The target was a bacterial calcineurin-like phosphoesterase domain-containing protein.

Target sequence: MVYFIADTHFGEENIRLYENRPFVDITEMDNVLQKRWNSRVNQQDTIYVLGDFGANGQEKEILAQLNGRKFLVKGNHDIQTNQYYRDCGFMEVYDYPIIFKDFWILSHEPLYVNTNMPYANIFGHVHNSPIFKTYSNQHYCVSVERTQYAPISFDEIIMTIQKSNNS

Starting minibinder, 84 residues: MRRIASKEEILESAKELWKFVLENHLAAFAPYKVNENTNIFILVSKRGVLFSAKNKNGIIGQKPAKTFEEIKKALEEVLEEIKK

Predicted structure:
């Protein structure tokens, strides 16, 4: 299966506090994020991290505990080299948006769009900002604040967007 | 229905999209038809531009630009991959 997640910010206390995440400390946040990731993602599954992974110098150790074949689309806070992230356990790392299954654009920031009708965007970055909806007929936000701090599958995203297209 | 885009049109689009992305904290994407069988996709984030050439069989070539000065060369290299 293919999964998406964004804005985990593993080990980043400032983000736990700023986003008012419902964890008593950074140890609990990282443990819950890891547990919910591993409860959905198996080792043969693929997961795209749509930026702001975090790990505060513990990237290799955190990635070793997470299931799946992992890909990183970099966000603003993913400041290490692409080689560093690959050495830590990402299979590939992208500085730019990527195309997934022909018509899906994977990005950290929301995609500026008046693209032609067949294209849709999966993104992160905005956390739980009330300015942004979680989804529309062409967008889906996978920031952990919107996904109960767990990865979401491509099938779940498609199902949700298809329902909104019927409005 | 899409017309074939010139190199100059694609180059200017990439530059304009990247400036827009940097100013607005977004990502951007634009598809261009370069011949009957091949599209070039411009994929843009704050961190760079990717030109991705694709046909019905998949990706033919990809070239990134990490600076504005690299954009023209990256596009020219992808166009040479298409000619092969």
């Amino acid at each position: 299966m293919v999964y998406f997640i964004a804005d985990t910010h593993f080990g980043e206390e400032n983000i736990r506090l700023y986003e008012n995440r419902p964890f008593v400390d950074i140890t609990e946040m990282d443990n819950v994020l890891q547990k919910r990731w591993n409860s959905r993602v198996n080792q043969q599954d693929t997961i795209y991290v749509l930026g702001d992974f975090g790990a505060n110098g513990q990237e290799k150790e955190i990635l070793a505990q997470l299931n799946g074949r992992k890909f990183l689309v970099k966000g603003n806070h993913d400041i290490q080299t692409n080689q560093y992230y690959r050495d830590c356990g990402f299979m590939e790392v992208y500085d730019y948006p990527i195309i997934f299954k022909d018509f899906w654009i994977l990005s950290h920031e929301p995609l500026y769009v008046n693209t032609n009708m067949p294209y849709a965007n999966i993104f992160g970055h905005v956390h739980n900002s009330p300015i942004f909806k979680t989804y529309s007929n062409q967008h889906y936000c996978v920031s952990v604040e919107r996904t109960q701090y767990a990865p979401i599958s491509f099938d779940e995203i498609i199902m949700t967007i298809q329902k909104s297209n019927n409005s | 229905m899409r017309r074939i885009a010139s190199k100059e049109e694609i180059l200017e689009s990439a530059k304009e999209l990247w400036k827009f992305v940097l100013e607005n904290h977004l990502a951007a994407f634009a598809p261009y038809k370069v011949n009957e069988n091949t599209n070039i996709f411009i994929l843009v984030s704050k961190r760079g531009v990717l030109f991705s050439a694709k046909n019905k069989n998949g990706i033919i070539g990809q070239k990134p630009a990490k600076t504005f000065e690299e954009i023209k060369k990256a596009l020219e290299e992808v166009l040479e991959e298409i000619k092969k």

All structures and changes in binding described here were predicted by a computational model, and none was observed in an experiment.

The first design made two mutations, V44A and R47Y, with the starting binder as the template. Val44, in the binder's second strand, only grazed target Pro97. Arg47, in the following loop, lay against target Lys74, Gly75 and Asp95, hydrogen-bonded to Asn76 and the Lys74 backbone, and formed a salt bridge with Glu109. The design was far inferior by the score. Ala44 still grazed Pro97, while Tyr47 touched Asp95 and bonded to the Gly75 backbone. Losing the arginine's polar network probably hurt, though this pair alone could not apportion the blame.

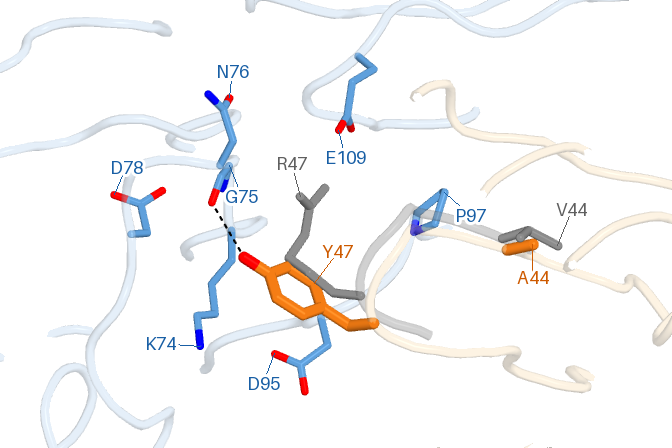
R47Y and V44A near target Lys74, Asn76, Asp95, Pro97 and Glu109, with old side chains in gray, new ones in orange and target residues in blue. Dashes in these pictures mark polar contacts in a single prediction; the discussion ignores those that don't recur across predictions.

A28V enlarged a residue in the binder's first strand that had made faint contact with target Leu111. By the score, it was far inferior to the template. Valine made the same faint contact, so the interface offered no clear explanation. A branched side chain may have been hard to accommodate in this stretch of the binder.

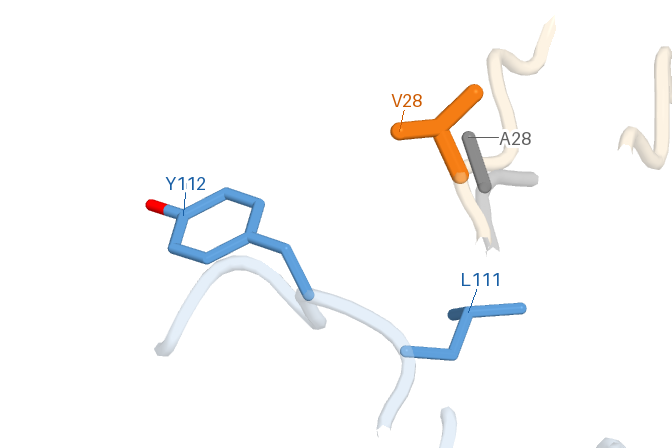
A28V beside target Leu111 and Tyr112.

Next, V44A was made alone, shortening the strand residue that brushed target Pro97. This design was inferior by the score. The contact was unchanged, so valine may have mattered for supporting the binder's own strand, a conformation it favors more than alanine does. The drop was smaller than in the first design, suggesting that R47Y had carried a cost of its own.

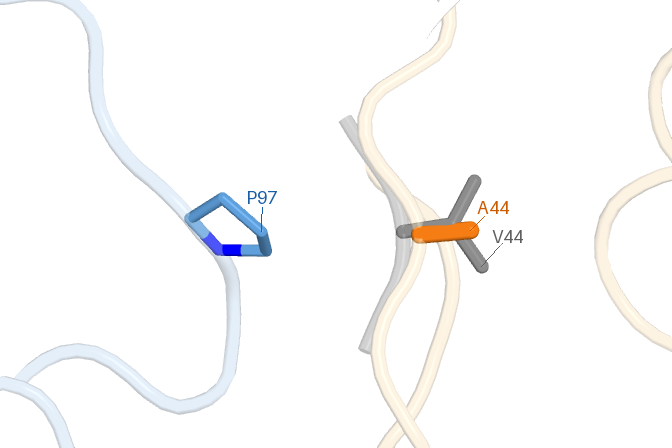
V44A with target Pro97.

L26F and K66L changed two binder loop residues: Leu26 had rested on target Pro110, and Lys66 had just reached target Asp95. The result was about level with the template by the score, and neither mutation was kept. Phe26 touched both Pro110 and target Tyr112, and Leu66 settled against Asp95. Either the added contacts were worth little or the mutations offset each other.

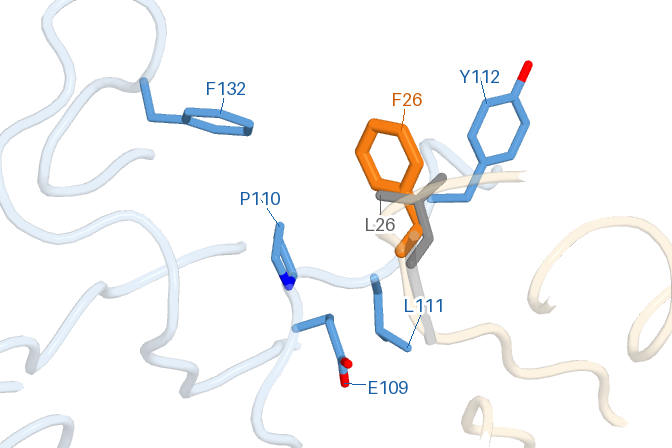
L26F near target Pro110, Leu111 and Tyr112.

F29R put an arginine in the binder's first strand, where Phe29 had nestled against target Ile105, Leu111 and Tyr119. It proved far inferior by the score. The model could not place this binder reliably, leaving no new contacts to interpret. A charged group was probably a poor replacement for an aromatic ring on so hydrophobic a patch.

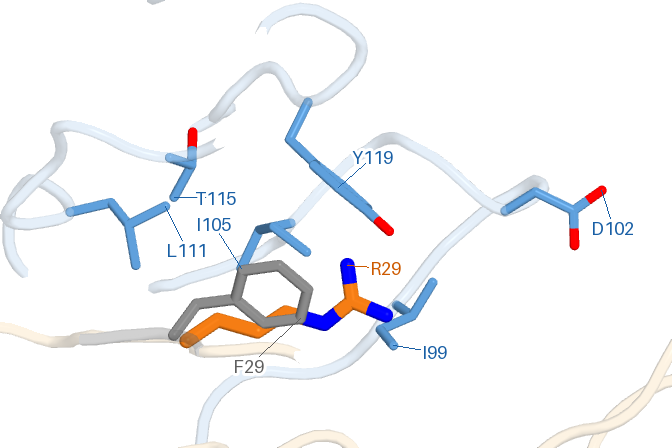
F29R laid onto the template's pose, with target Ile105, Leu111 and Tyr119.

Another design paired F29W with P31T in the same strand. Whereas Phe29 sat on the target's hydrophobic patch, Pro31 had no lasting contact with the target. The pair was far inferior by the score. Trp29 kept target Ile105, Leu111 and Tyr119 and added Met117, while Thr31 found no steady partner. The contacts did not explain the loss, which could have come from the larger ring, the missing proline or both.

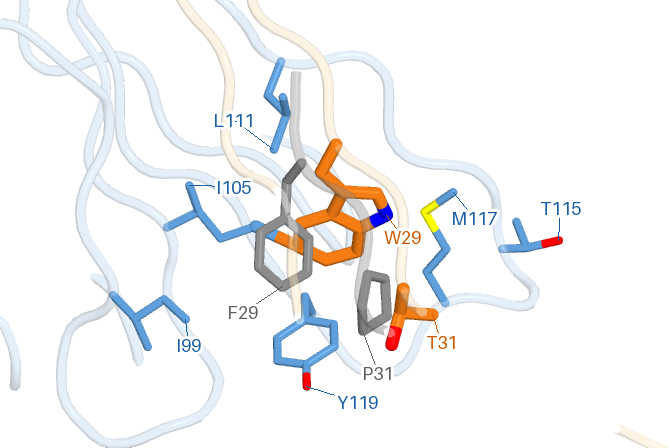
F29W and P31T with target Ile105, Leu111, Met117 and Tyr119.

A27L altered a binder loop residue that had touched target Leu111 and shared a backbone-to-backbone hydrogen bond with target Pro110. By the score this design was far inferior, and it yielded no dependable binding pose. Such a bond holds the two main chains close together, which likely left room for a methyl group but not for leucine.

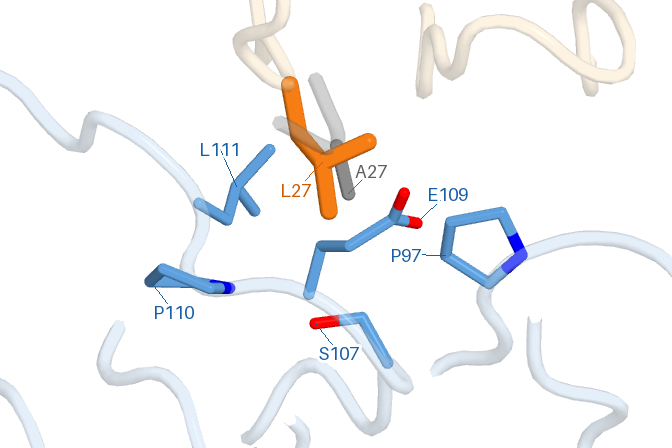
A27L among target Ser107, Glu109, Pro110 and Leu111.

F29D exchanged the binder's ring on target Ile105, Leu111 and Tyr119 for a short acidic side chain. The design came out far inferior by the score. Its placement on the target was uncertain. Aspartate covers little nonpolar surface and is costly to strip of water, so a negative charge appeared no better suited here than a positive one.

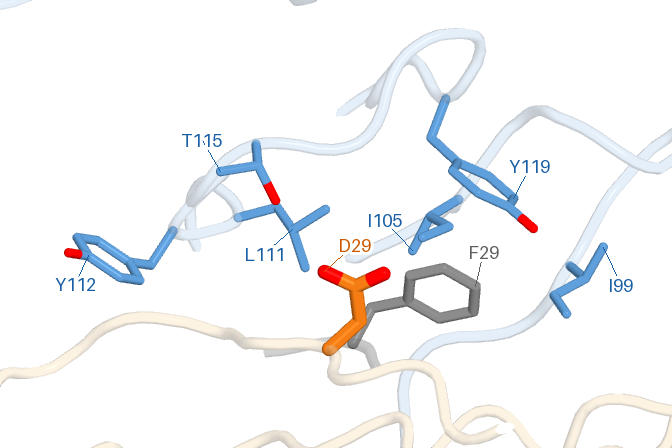
F29D with target Ile99, Ile105, Leu111 and Tyr119.

L26F was then combined with F29K, changing both the binder's leucine on target Pro110 and its phenylalanine on the hydrophobic patch. The combination was far inferior by the score, and the model settled on no trustworthy pose. Lysine was the likelier cause, since other charges at position 29 had behaved alike and L26F had appeared in a design that held level.

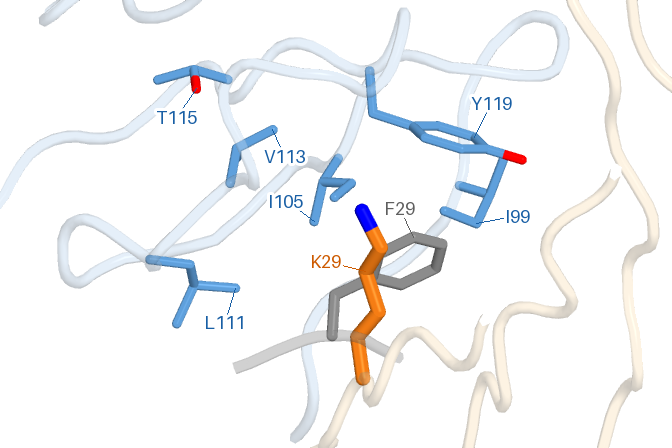
F29K near target Ile105, Leu111 and Tyr119.

F29W alone enlarged the binder's ring facing target Ile105, Leu111 and Tyr119, with Pro31 left in place. It was far inferior to the template by the score. Trp29 retained those partners, reached target Met117 and hydrogen-bonded to the backbone of target Tyr112. Tryptophan was thus enough to cause a large loss despite its extra contacts. Together with the charged variants, this suggested that the site favored phenylalanine's size and shape as well as its nonpolar character.

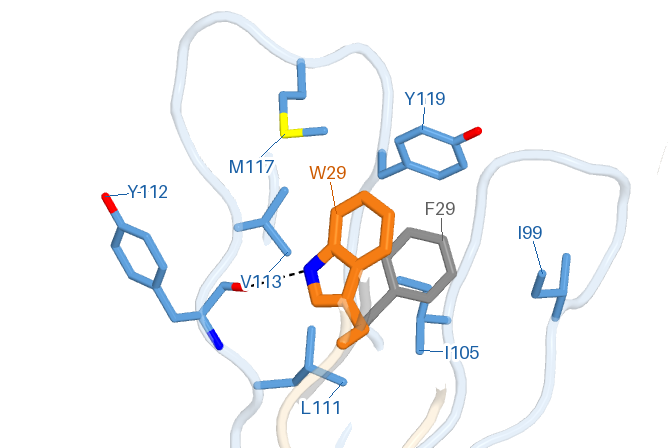
F29W with target Ile105, Leu111, Tyr112, Met117 and Tyr119.

K54R swapped one basic residue for another in the binder's third strand, where Lys54 had formed a salt bridge with target Asp102. The design was superior by the score and became the template. Arg54 lay against target Ile99 instead of making that bridge. Its longer, flat-ended side chain may have helped cover a nonpolar residue already engaged by binder Phe41 and Leu43, and the salt bridge may have contributed little.

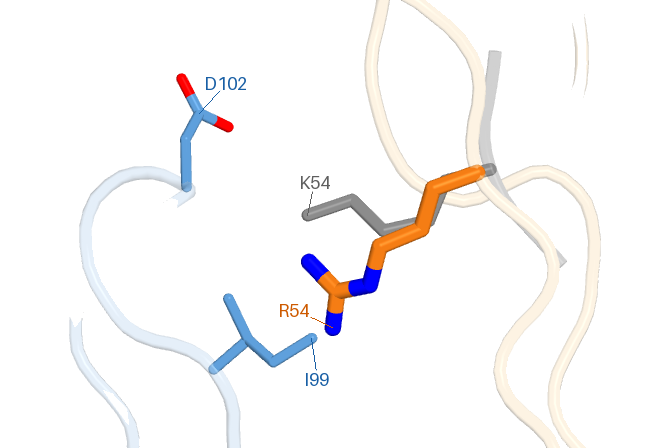
K54R with target Ile99 and Asp102.

On this template, A28G and K72E were made together. Binder Ala28 had lightly touched target Pro97 and Leu111, and Lys72, in the second helix, had no consistent target partner. By the score the pair was superior, and both mutations were carried forward. Gly28 kept the light contacts, and Glu72 remained without a partner. Elsewhere, binder Pro31 met target Tyr119, Arg47 lost its contact with target Gly75 and its salt bridge to Glu109, and Lys66 lost a salt bridge to target Asp95. Glycine may have let the strand settle differently, consistent with valine's poor showing there, but the charge reversal could also have helped, and neither mutation was tested alone.

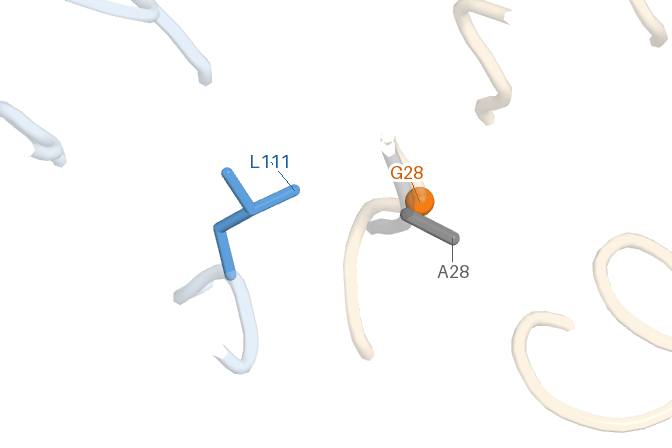
A28G beside target Leu111.

L43G removed a side chain in the binder's second strand that had pressed against target Pro97 and Ile99. The design was far inferior by the score. Gly43 only skimmed target Tyr96 and Pro97. Binder Ala27 gained a backbone hydrogen bond with target Tyr112, and Arg47 regained target Gly75 and Glu109 while losing its packing on Asp95. These shifts evidently did not make up for what was probably a gap in the hydrophobic interface and a floppier strand.

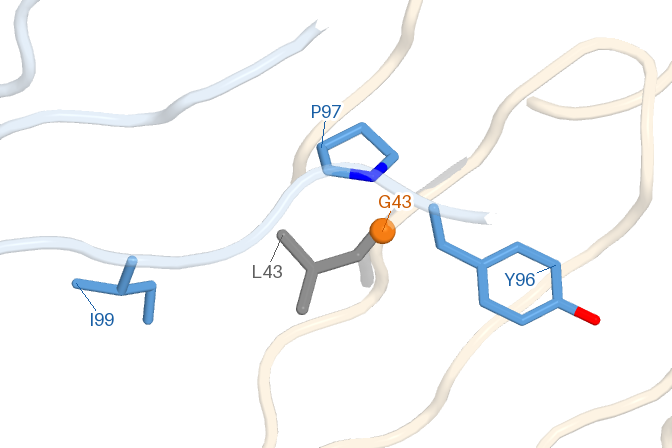
L43G with target Tyr96, Pro97 and Ile99.

L26M replaced the binder's loop leucine on target Pro110 with a longer, unbranched residue. Superior by the score, this design became the template. Met26 spread across target Pro110, Leu111 and Tyr112, and binder Lys46 picked up a contact with target Asn76. Methionine's flexibility likely let it follow the target loop more closely than leucine could.

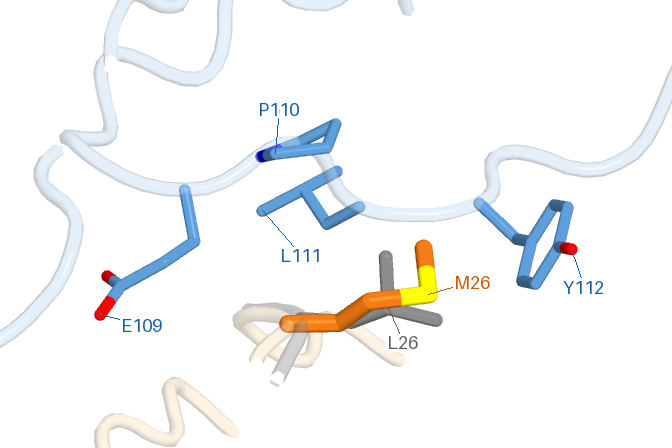
L26M alongside target Pro110, Leu111 and Tyr112.

M26H put a polar ring in place of the methionine that spanned target Pro110, Leu111 and Tyr112. By the score the two designs were roughly equal, and the template kept Met26. His26 held Pro110 and Tyr112 but not Leu111, so that last contact seemed dispensable. Reaching Tyr112 may have mattered more, although Phe26 had also done so without a net gain when paired with K66L.

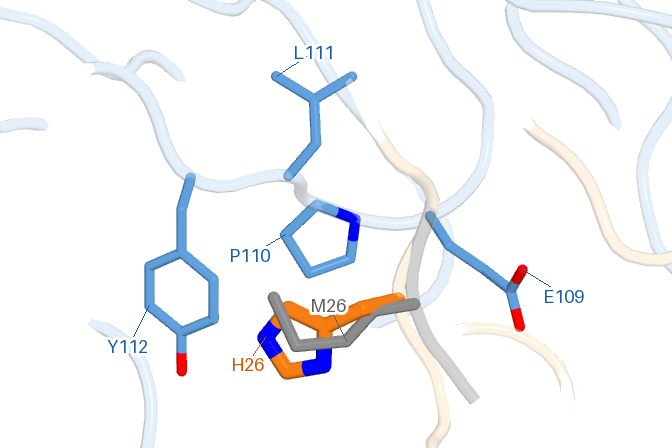
M26H alongside target Glu109, Pro110, Leu111 and Tyr112.

The best design overall carried L26M, A28G, K54R and K72E. It was far superior to the starting binder by the score, and its interface was predicted with confidence.

Final sequence: MRRIASKEEILESAKELWKFVLENHMAGFAPYKVNENTNIFILVSKRGVLFSARNKNGIIGQKPAKTFEEIEKALEEVLEEIKK

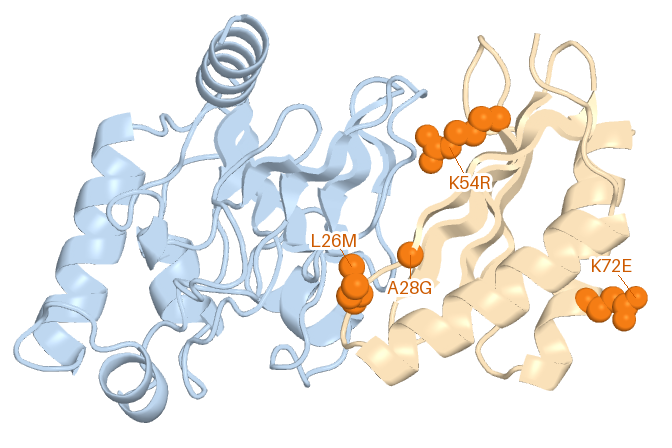
The whole final complex, with the target in pale blue, the binder in pale orange and the side chains that differ from the start as orange spheres.

The predictions favored a binder that covered the target's nonpolar surface with closely fitted side chains: Phe29 on target Ile105, Leu111 and Tyr119, and Leu43 on target Pro97 and Ile99. Binder Phe41 on target Ile99 and Tyr119, and Leu50 and Pro64 on target Tyr96, extended that surface but were never varied. Beside the target's Pro110 loop, the model preferred small residues, with Ala27 making a backbone hydrogen bond and glycine at position 28, though the latter was tested only with Glu72. Methionine or histidine suited position 26. Arginine was preferred to lysine at position 54, against target Ile99, and apparently to tyrosine at position 47, where it ended up bonded to the backbones of target Lys74 and Asp95.

The changes to avoid for predicted binding were a charge or tryptophan at binder position 29, added bulk at 27 or 28, and trimming Leu43 or Val44. Extra contacts alone were no assurance of a superior design.